The target is a NUMOD4 domain-containing protein from Flavobacteriales.

Target sequence: MSHFVIEKWKEYQIEIPGKVRYAVSNHGRIKSFVDTIESGKILKGAITEGFLFLRYTRQENNKKKYFHHAIHKMVAELFIPKQSDDQEYVLHLDYDKLNNQLYNLKWATYDEMRAHGHKSPAVKEAFKKFQENNIKRDGRKLTSTQVMRIKLKMKRQAEKFSVRKTAKEFNVSEMQIYRIKWGENWGHINV

Starting binder: QSRPLTEGEKYDIRQFFGDKFEDIEEDKQADVADAASPEHREEILQEYKNVVEEFEGYEEEALQ

Predicted starting complex, target first:
């Protein structure tokens, strides 16, 4: 299940064609070429917000236009069929946004993309810090019974549940209710 | 050995906090819609401003 797959290249069609054309591989590499893909030049790409991009410019009516294409989207568009039209996002399964090999990429819906991102190791570490700050800052402790009552109230009231009203009922901060609402492992905190 | 966050890791953290800010905004709007008076509405707005400011602090710390 690895990058040992034979590398295959496909041309990526661009909006304003020019002499230089572009291709992307199932290994996430990009080329510029003129005659043949085989004779083309491997490009490094550009990094923006941790993602790799193909960048180039074109002249249109004596005006310079700048183009950016995310490499993971280019690979998915050329090599991975969608299962449905609402799959508009491409995930990096290992959370390494520089790993654009085909095995690491998947079409996803908005909800699937959100769920995947929330499981990121970096997010998990950040959420751990959020819980630790709660312990250090909040001198008021909820009992385990009170936490259970709040969780049961969330279930019963669903869309009608109010963080503000519940915080007032239990005489705690709204942030404390959010920590319960968003925390799956809250039980390690003696509340 | 602790290491600096990559830009991709920062992106994931920002998206997570962004999703939570949207949840807070939805809760704020629901409470504002249910406000009994202009004075009650202003109280609600200030309380949620305080929540957002506190949560922004956690995001800032997480991105450090």

All structures and binding changes here came from a prediction model, and none was measured.

The first design carried E9R/D23E and was predicted to be strongly destabilizing for binding relative to the reference, meaning the best binder so far. On the binder's first helix, E9 had rested against the target's A122, while D23 only grazed the target's W182. The model could not place the variant reliably, and those modest contacts did not explain why.

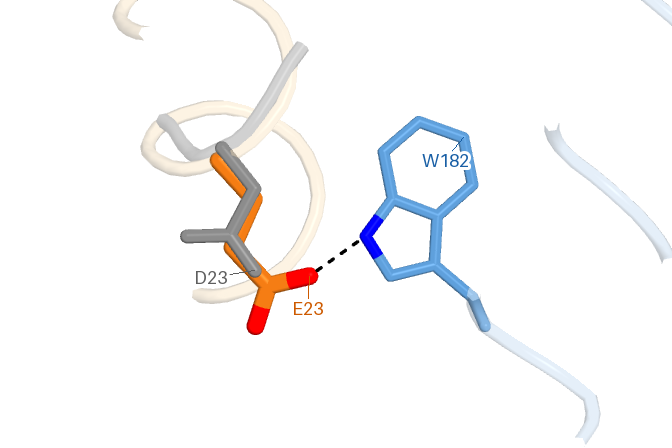
D23E beside the target's W182, with the old side chain in gray, the new one in orange and target residues in blue. In every panel, a dashed line is a polar contact in that particular model; the text goes by what most predictions agree on, which may be fewer bonds.

With E9D/E47K, predicted affinity fell sharply, and no dependable complex emerged. The binder's E47, on the second helix, had formed salt bridges with the target's R164 and K168, despite the like-charged E174 nearby. Lysine would turn those attractions into repulsions, although shortening E9 may also have mattered.

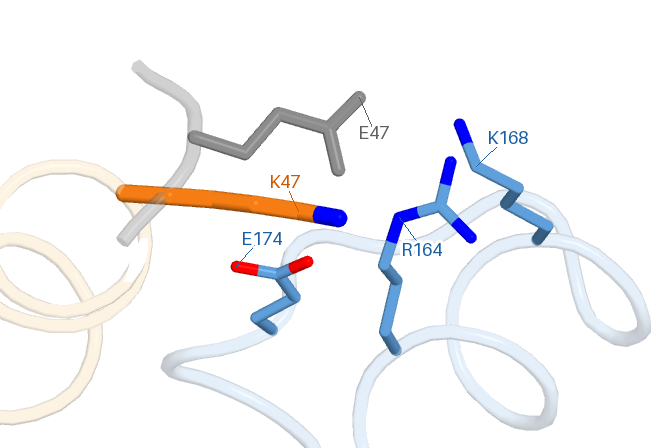
E47K laid onto the reference pose, with the target's R164, K168 and E174.

When the binder took on Q15M/V51I/F55L, its modelled engagement with the target was greatly enhanced. Position 15 made no lasting contact before or after. On the second helix, I51 kept valine's contact with the target's E174 but not Y178, and L55 kept phenylalanine's contacts with M175 and W182 but not F130. Farther along, the binder's Y58 gained contacts with N134 and R137, and its E61 formed a salt bridge with R137, while a few first-helix contacts disappeared. The smaller leucine may have let the second helix settle differently, but no mutation was tested alone. This design became the reference.

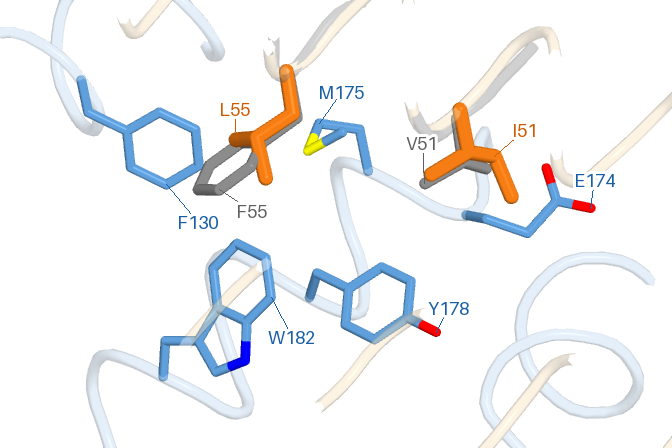
F55L and V51I among the target's F130, E174, M175, Y178 and W182.

For F16L/D19G/I51T, the computed binding was about unaltered, so the reference stayed. L16 retained phenylalanine's nonpolar contacts with the target's V123, F127 and W186, giving up H118. Glycine removed the salt bridge from D19 to the target's R114, while T51 hydrogen-bonded to E174 and touched Y178. New salt bridges from the binder's D27 to K181 and E47 to K168 may have offset the losses.

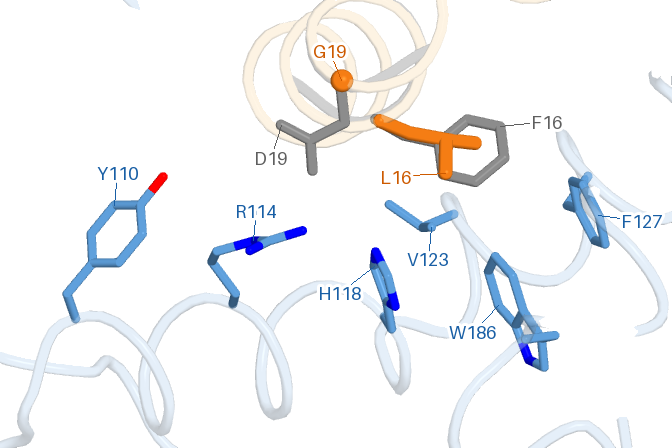
F16L and D19G with the target's R114, H118, V123, F127 and W186.

As a variant of the reference, I13M/F16Y was predicted to be a far weaker binder, with no trustworthy placement. The binder's I13 had lain against the target's A122, V123 and A126, next to the patch held by F16. A longer chain at 13 or an added hydroxyl at 16 could have upset a close, largely nonpolar fit.

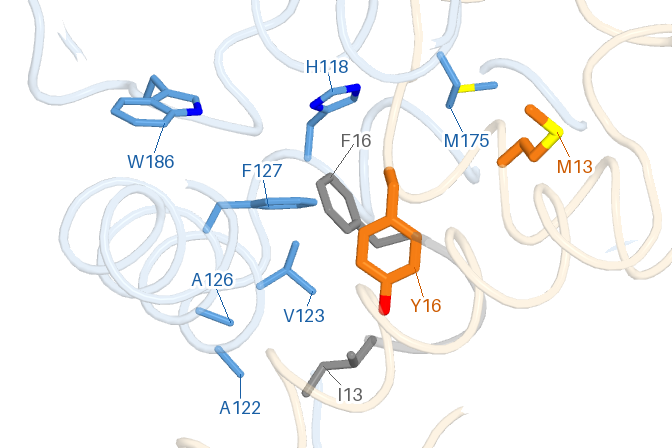
F16Y and I13M near the target's H118, A122, V123, A126, F127 and W186.

The D27N/L55M/E61H variant, set against the reference, was a weaker binder in the model. M55 reached the target's F130 as well as M175 and W182. However, N27 lost aspartate's hydrogen bond to Y178, and H61 lost glutamate's hydrogen bond to N133 and salt bridge to R137. The binder's Y58 also left R137. These losses plausibly outweighed the extra nonpolar contact.

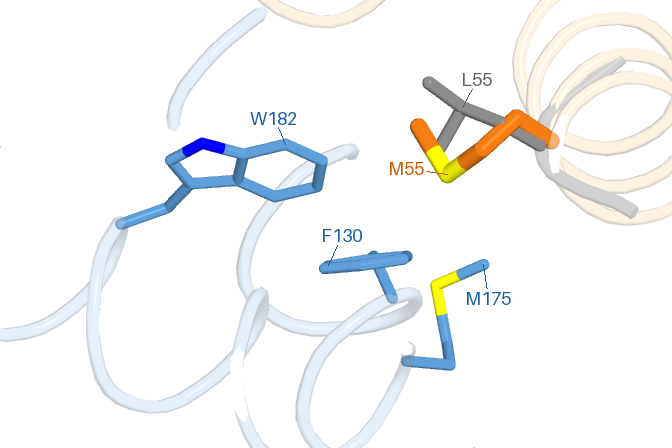
L55M with the target's F130, M175 and W182.

The next design, F16H/K20L/I44E, was predicted to destabilize binding. H16 hydrogen-bonded to the target's H118 but lost F127, while L20 added W186 to lysine's contact with W182. E44 replaced isoleucine's packing against the target's R164 with a salt bridge, but sat near the like-charged E174, and the binder's H40 and E47 both lost their bonds to R164. The new polar interactions apparently did not repay what they displaced.

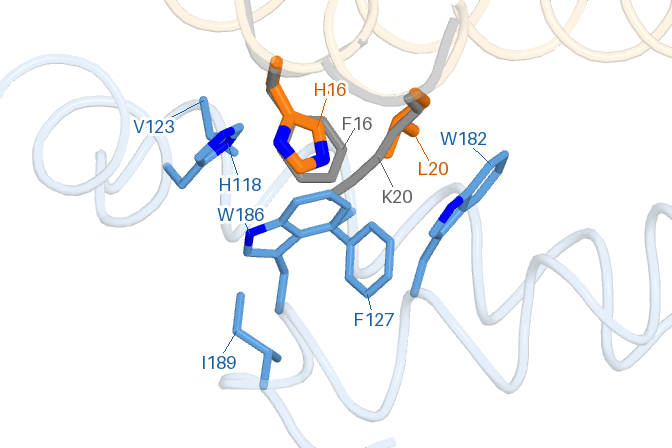
F16H and K20L with the target's H118, V123, F127, W182 and W186.

Y11K/L55Y lowered the predicted affinity steeply and left the binding mode uncertain. The binder's Y11 had lain against the target's E49, F51 and K97, where lysine would remove a ring and bring a positive charge near K97. Tyrosine at 55 would also add bulk and a hydroxyl beside M175 and W182. Either could have been responsible.

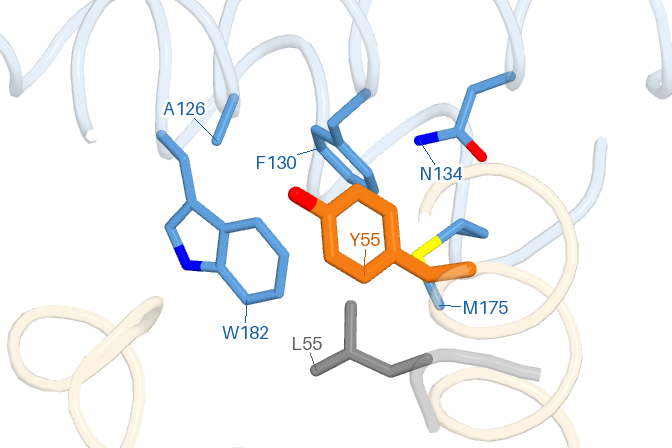
L55Y laid onto the reference pose, with the target's F130, M175 and W182.

With F16A/I51L, modelled engagement was impaired. A16 still touched the target's V123 and F127 but no longer reached H118 or W186, and L51 moved from E174 to M175 and Y178. The binder's F17 and K20 picked up F127, yet Y11 lost K97, and both Y58 and E61 lost R137. Alanine was probably too small for this site, though the weakened far end of the interface could also account for the result.

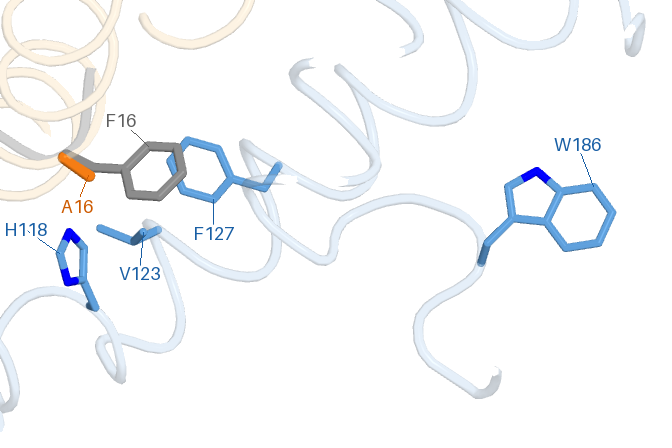
F16A with the target's H118, V123, F127 and W186.

The calculation for D19V/E61R gave much weaker binding and a shifted pose. V19 merely leaned on the target's R114, where aspartate had made a salt bridge. R61 only brushed N133 and had no bridge to R137, and the binder's L55 and Y58 lost contacts too. Since the earlier design with G19 had held up, putting a positive charge near R137 seemed the likelier problem.

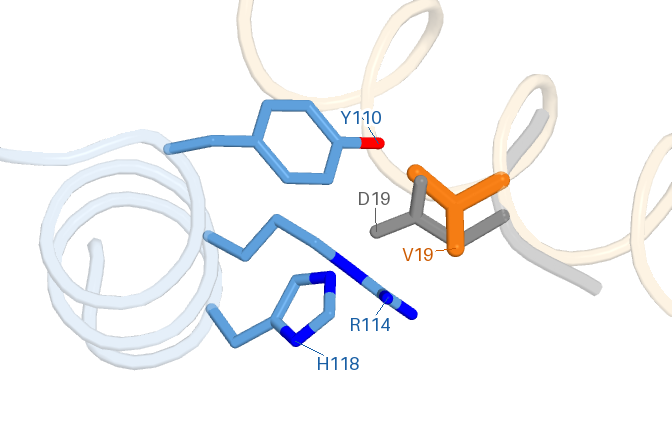
D19V with the target's Y110, R114 and H118.

Y11V/I13L/E47L was expected to be a far weaker binder than the reference, and the model found no convincing arrangement for it. It removed the ring beside the target's F51, changed the branching of the side chain against A122, V123 and A126, and eliminated an acidic partner of R164. Their separate costs could not be told apart.

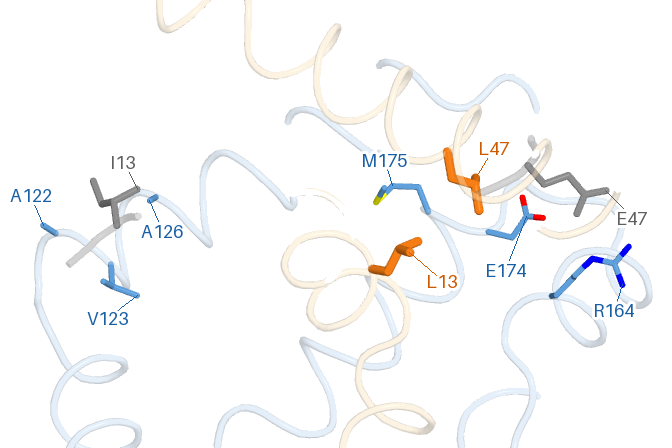
E47L and I13L laid onto the reference pose, with the target's A122, V123, A126, R164 and E174.

Set against the reference, D31E/Y48D also came out as a much weaker binder in the prediction, without a reliable pose. The binder's D31 had rested on the target's R164, while Y48 made only glancing contact with R164 and Y178. The contacts offered little explanation, though replacing a large aromatic with aspartate might have disturbed the binder's own fold.

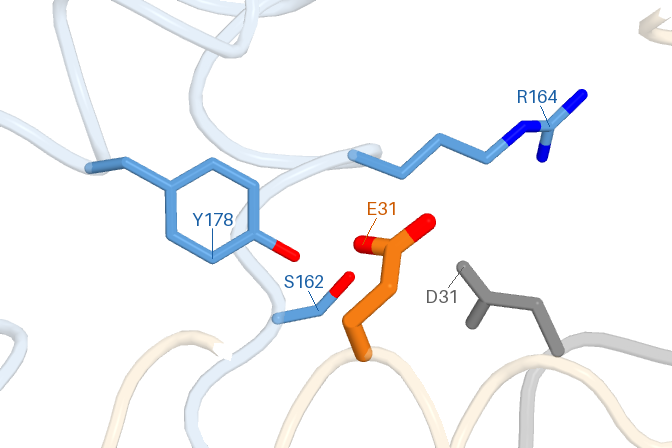
D31E laid onto the reference pose, with the target's S162, R164 and Y178.

The K20M/H40N design was predicted to stabilize binding. Lysine at 20 had touched only the target's W182, whereas methionine reached F127, W182 and W186. N40 gave up histidine's hydrogen bond to R164 and scarcely met that residue. Elsewhere, the binder's D19 gained W186 and Y58 hydrogen-bonded to R179, while L55 lost M175 and Y58 lost N134. A flexible, uncharged chain among aromatic rings was the likeliest source of the gain, although it was not isolated. Both mutations were carried into the new reference.

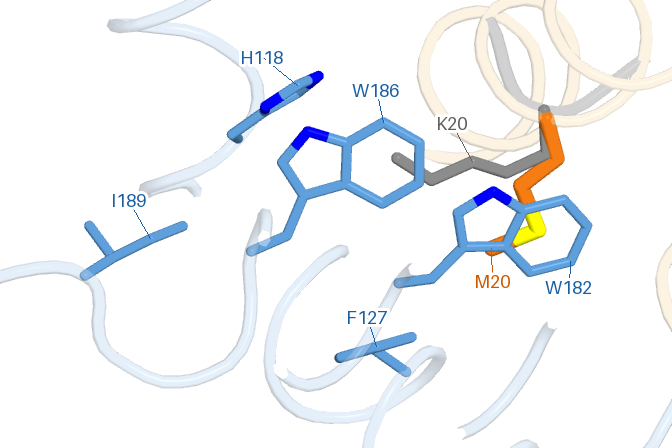
K20M with the target's F127, W182 and W186.

D12E/F16W/E54K greatly lowered the computed affinity, and the complex could not be modelled with confidence. The binder's D12 had formed a salt bridge with the target's K97 and touched S120, while E54 lay against M175. Tryptophan may have overfilled the site that F16 occupied, but the longer acid at 12 and reversed charge at 54 were also candidates.

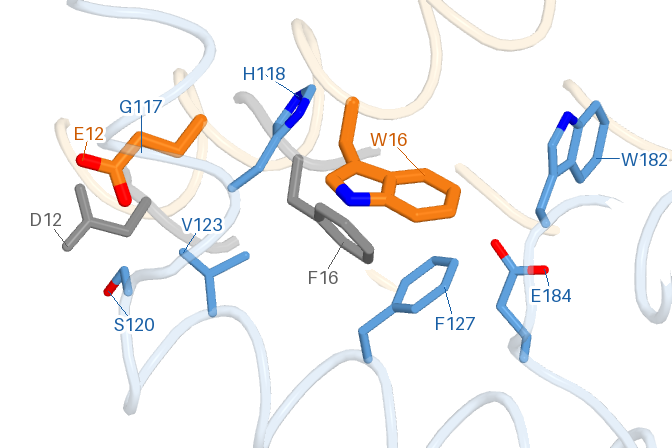
F16W and D12E near the target's H118, S120, V123 and F127.

Once the binder took on Y11W/N40L, its predicted engagement was severely impaired and its position unresolved. N40 had hardly touched the target's R164, so suspicion fell mainly on position 11. Tryptophan preserved aromatic character, suggesting that the surface formed by E49, F51 and K97 might also demand tyrosine's size and shape.

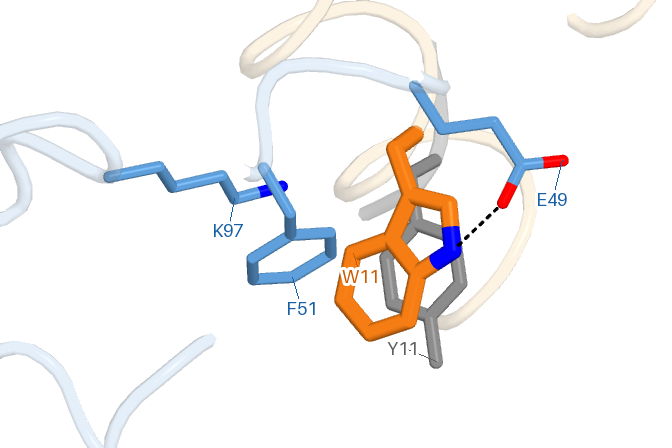
Y11W with the target's E49, F51 and K97.

For D19S/N40Q, computed binding was essentially unchanged, and the reference was kept. S19 replaced the salt bridge to the target's R114 with a hydrogen bond and retained the contacts with H118 and W186. The binder's E22 formed its own bridge to R114, perhaps compensating. Q40, like asparagine, only skimmed R164.

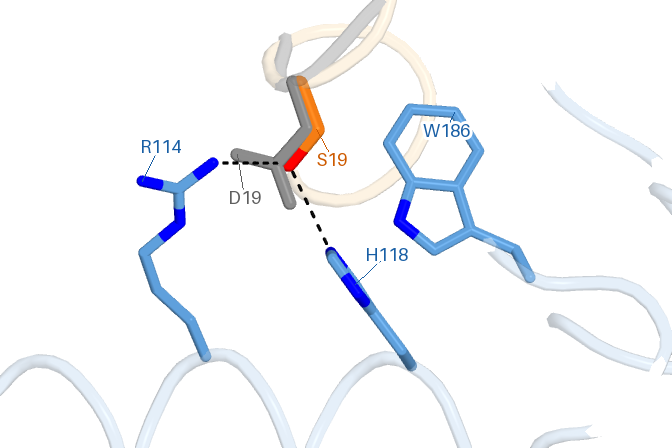
D19S with the target's R114, H118 and W186.

I13W/D23L/E61T was predicted to bind far more weakly than the reference, with no credible pose. Tryptophan would put a large ring where isoleucine fitted against the target's A122, V123 and A126. The other mutations removed D23's salt bridge to K181 and hydrogen bond to W182, along with E61's bridge to R137. Crowding and lost charge pairs could both have contributed.

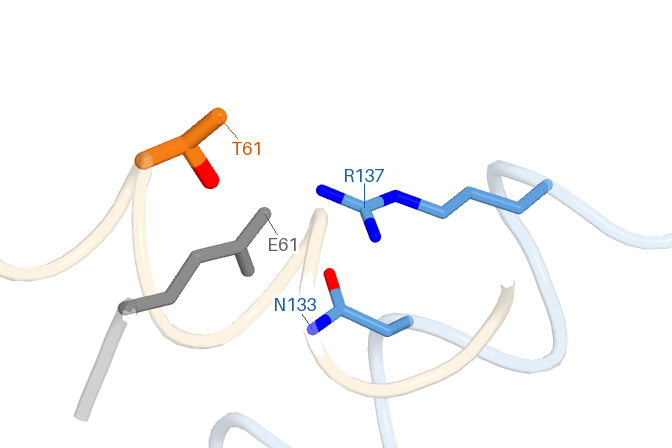
E61T laid onto the reference pose, with the target's N133 and R137.

The E9P/D19P/L55F variant, compared with the reference, was a much weaker binder in the model and could not be placed reliably. Prolines replaced the binder residues facing the target's A122 and R114, and probably disrupted the first helix. L55 had been touching F130 and W182, but phenylalanine there had been compatible with a modelled complex in the starting binder, making it the lesser suspect.

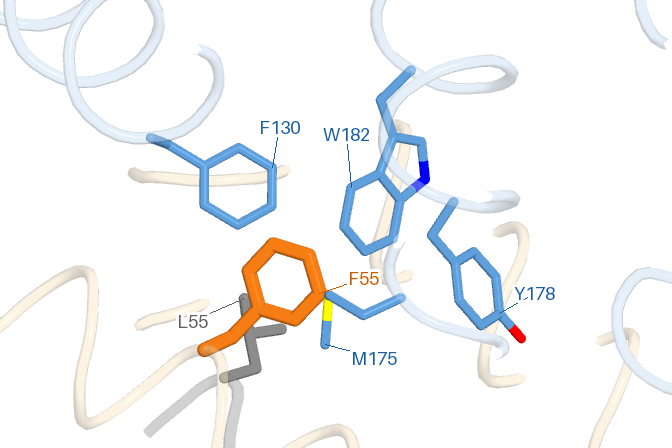
L55F laid onto the reference pose, with the target's F130, M175, Y178 and W182.

The best design overall carried Q15M/K20M/H40N/V51I/F55L. It had a confidently modelled interface and was predicted to bind far better than the starting binder.

Final binder: QSRPLTEGEKYDIRMFFGDMFEDIEEDKQADVADAASPENREEILQEYKNIVEELEGYEEEALQ

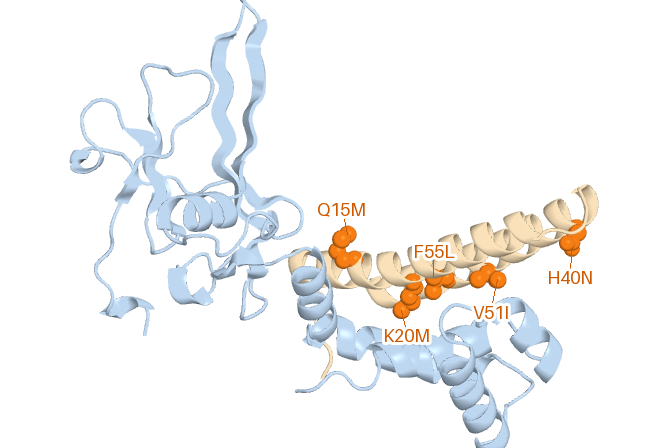
The whole final complex, with the target in pale blue, the binder in pale orange and side chains that differ from the start as orange spheres.

For this target, the predictions favored closely fitted nonpolar side chains along both binder helices, with the caveat that mutations were always tested in groups. On the first helix, that meant tyrosine at 11 against the target's E49, F51 and K97, and isoleucine at 13 against A122, V123 and A126. Position 16 suited phenylalanine or leucine against V123, F127 and W186, and position 20 suited methionine among F127, W182 and W186. On the second helix, the favored design had isoleucine at 51 beside E174, leucine at 55 against F130 and W182, and tyrosine at 58 reaching F130, N133, R137 and R179.

Around those contacts, the predictions favored keeping acidic binder residues opposite the target's basic ones: D12 with K97, D23 with K181, E47 with R164 and E61 with R137. D27 supplied a hydrogen bond to Y178. Position 19 was more forgiving, accepting serine or glycine, and position 40 did not need its hydrogen bond. The modelled results argued against larger rings at 11, 13 or 16, alanine or histidine at 16, positive charges at 47 or 61, and prolines in the first helix. Every design that replaced E9 also fared badly, for reasons its lone contact with A122 left unclear.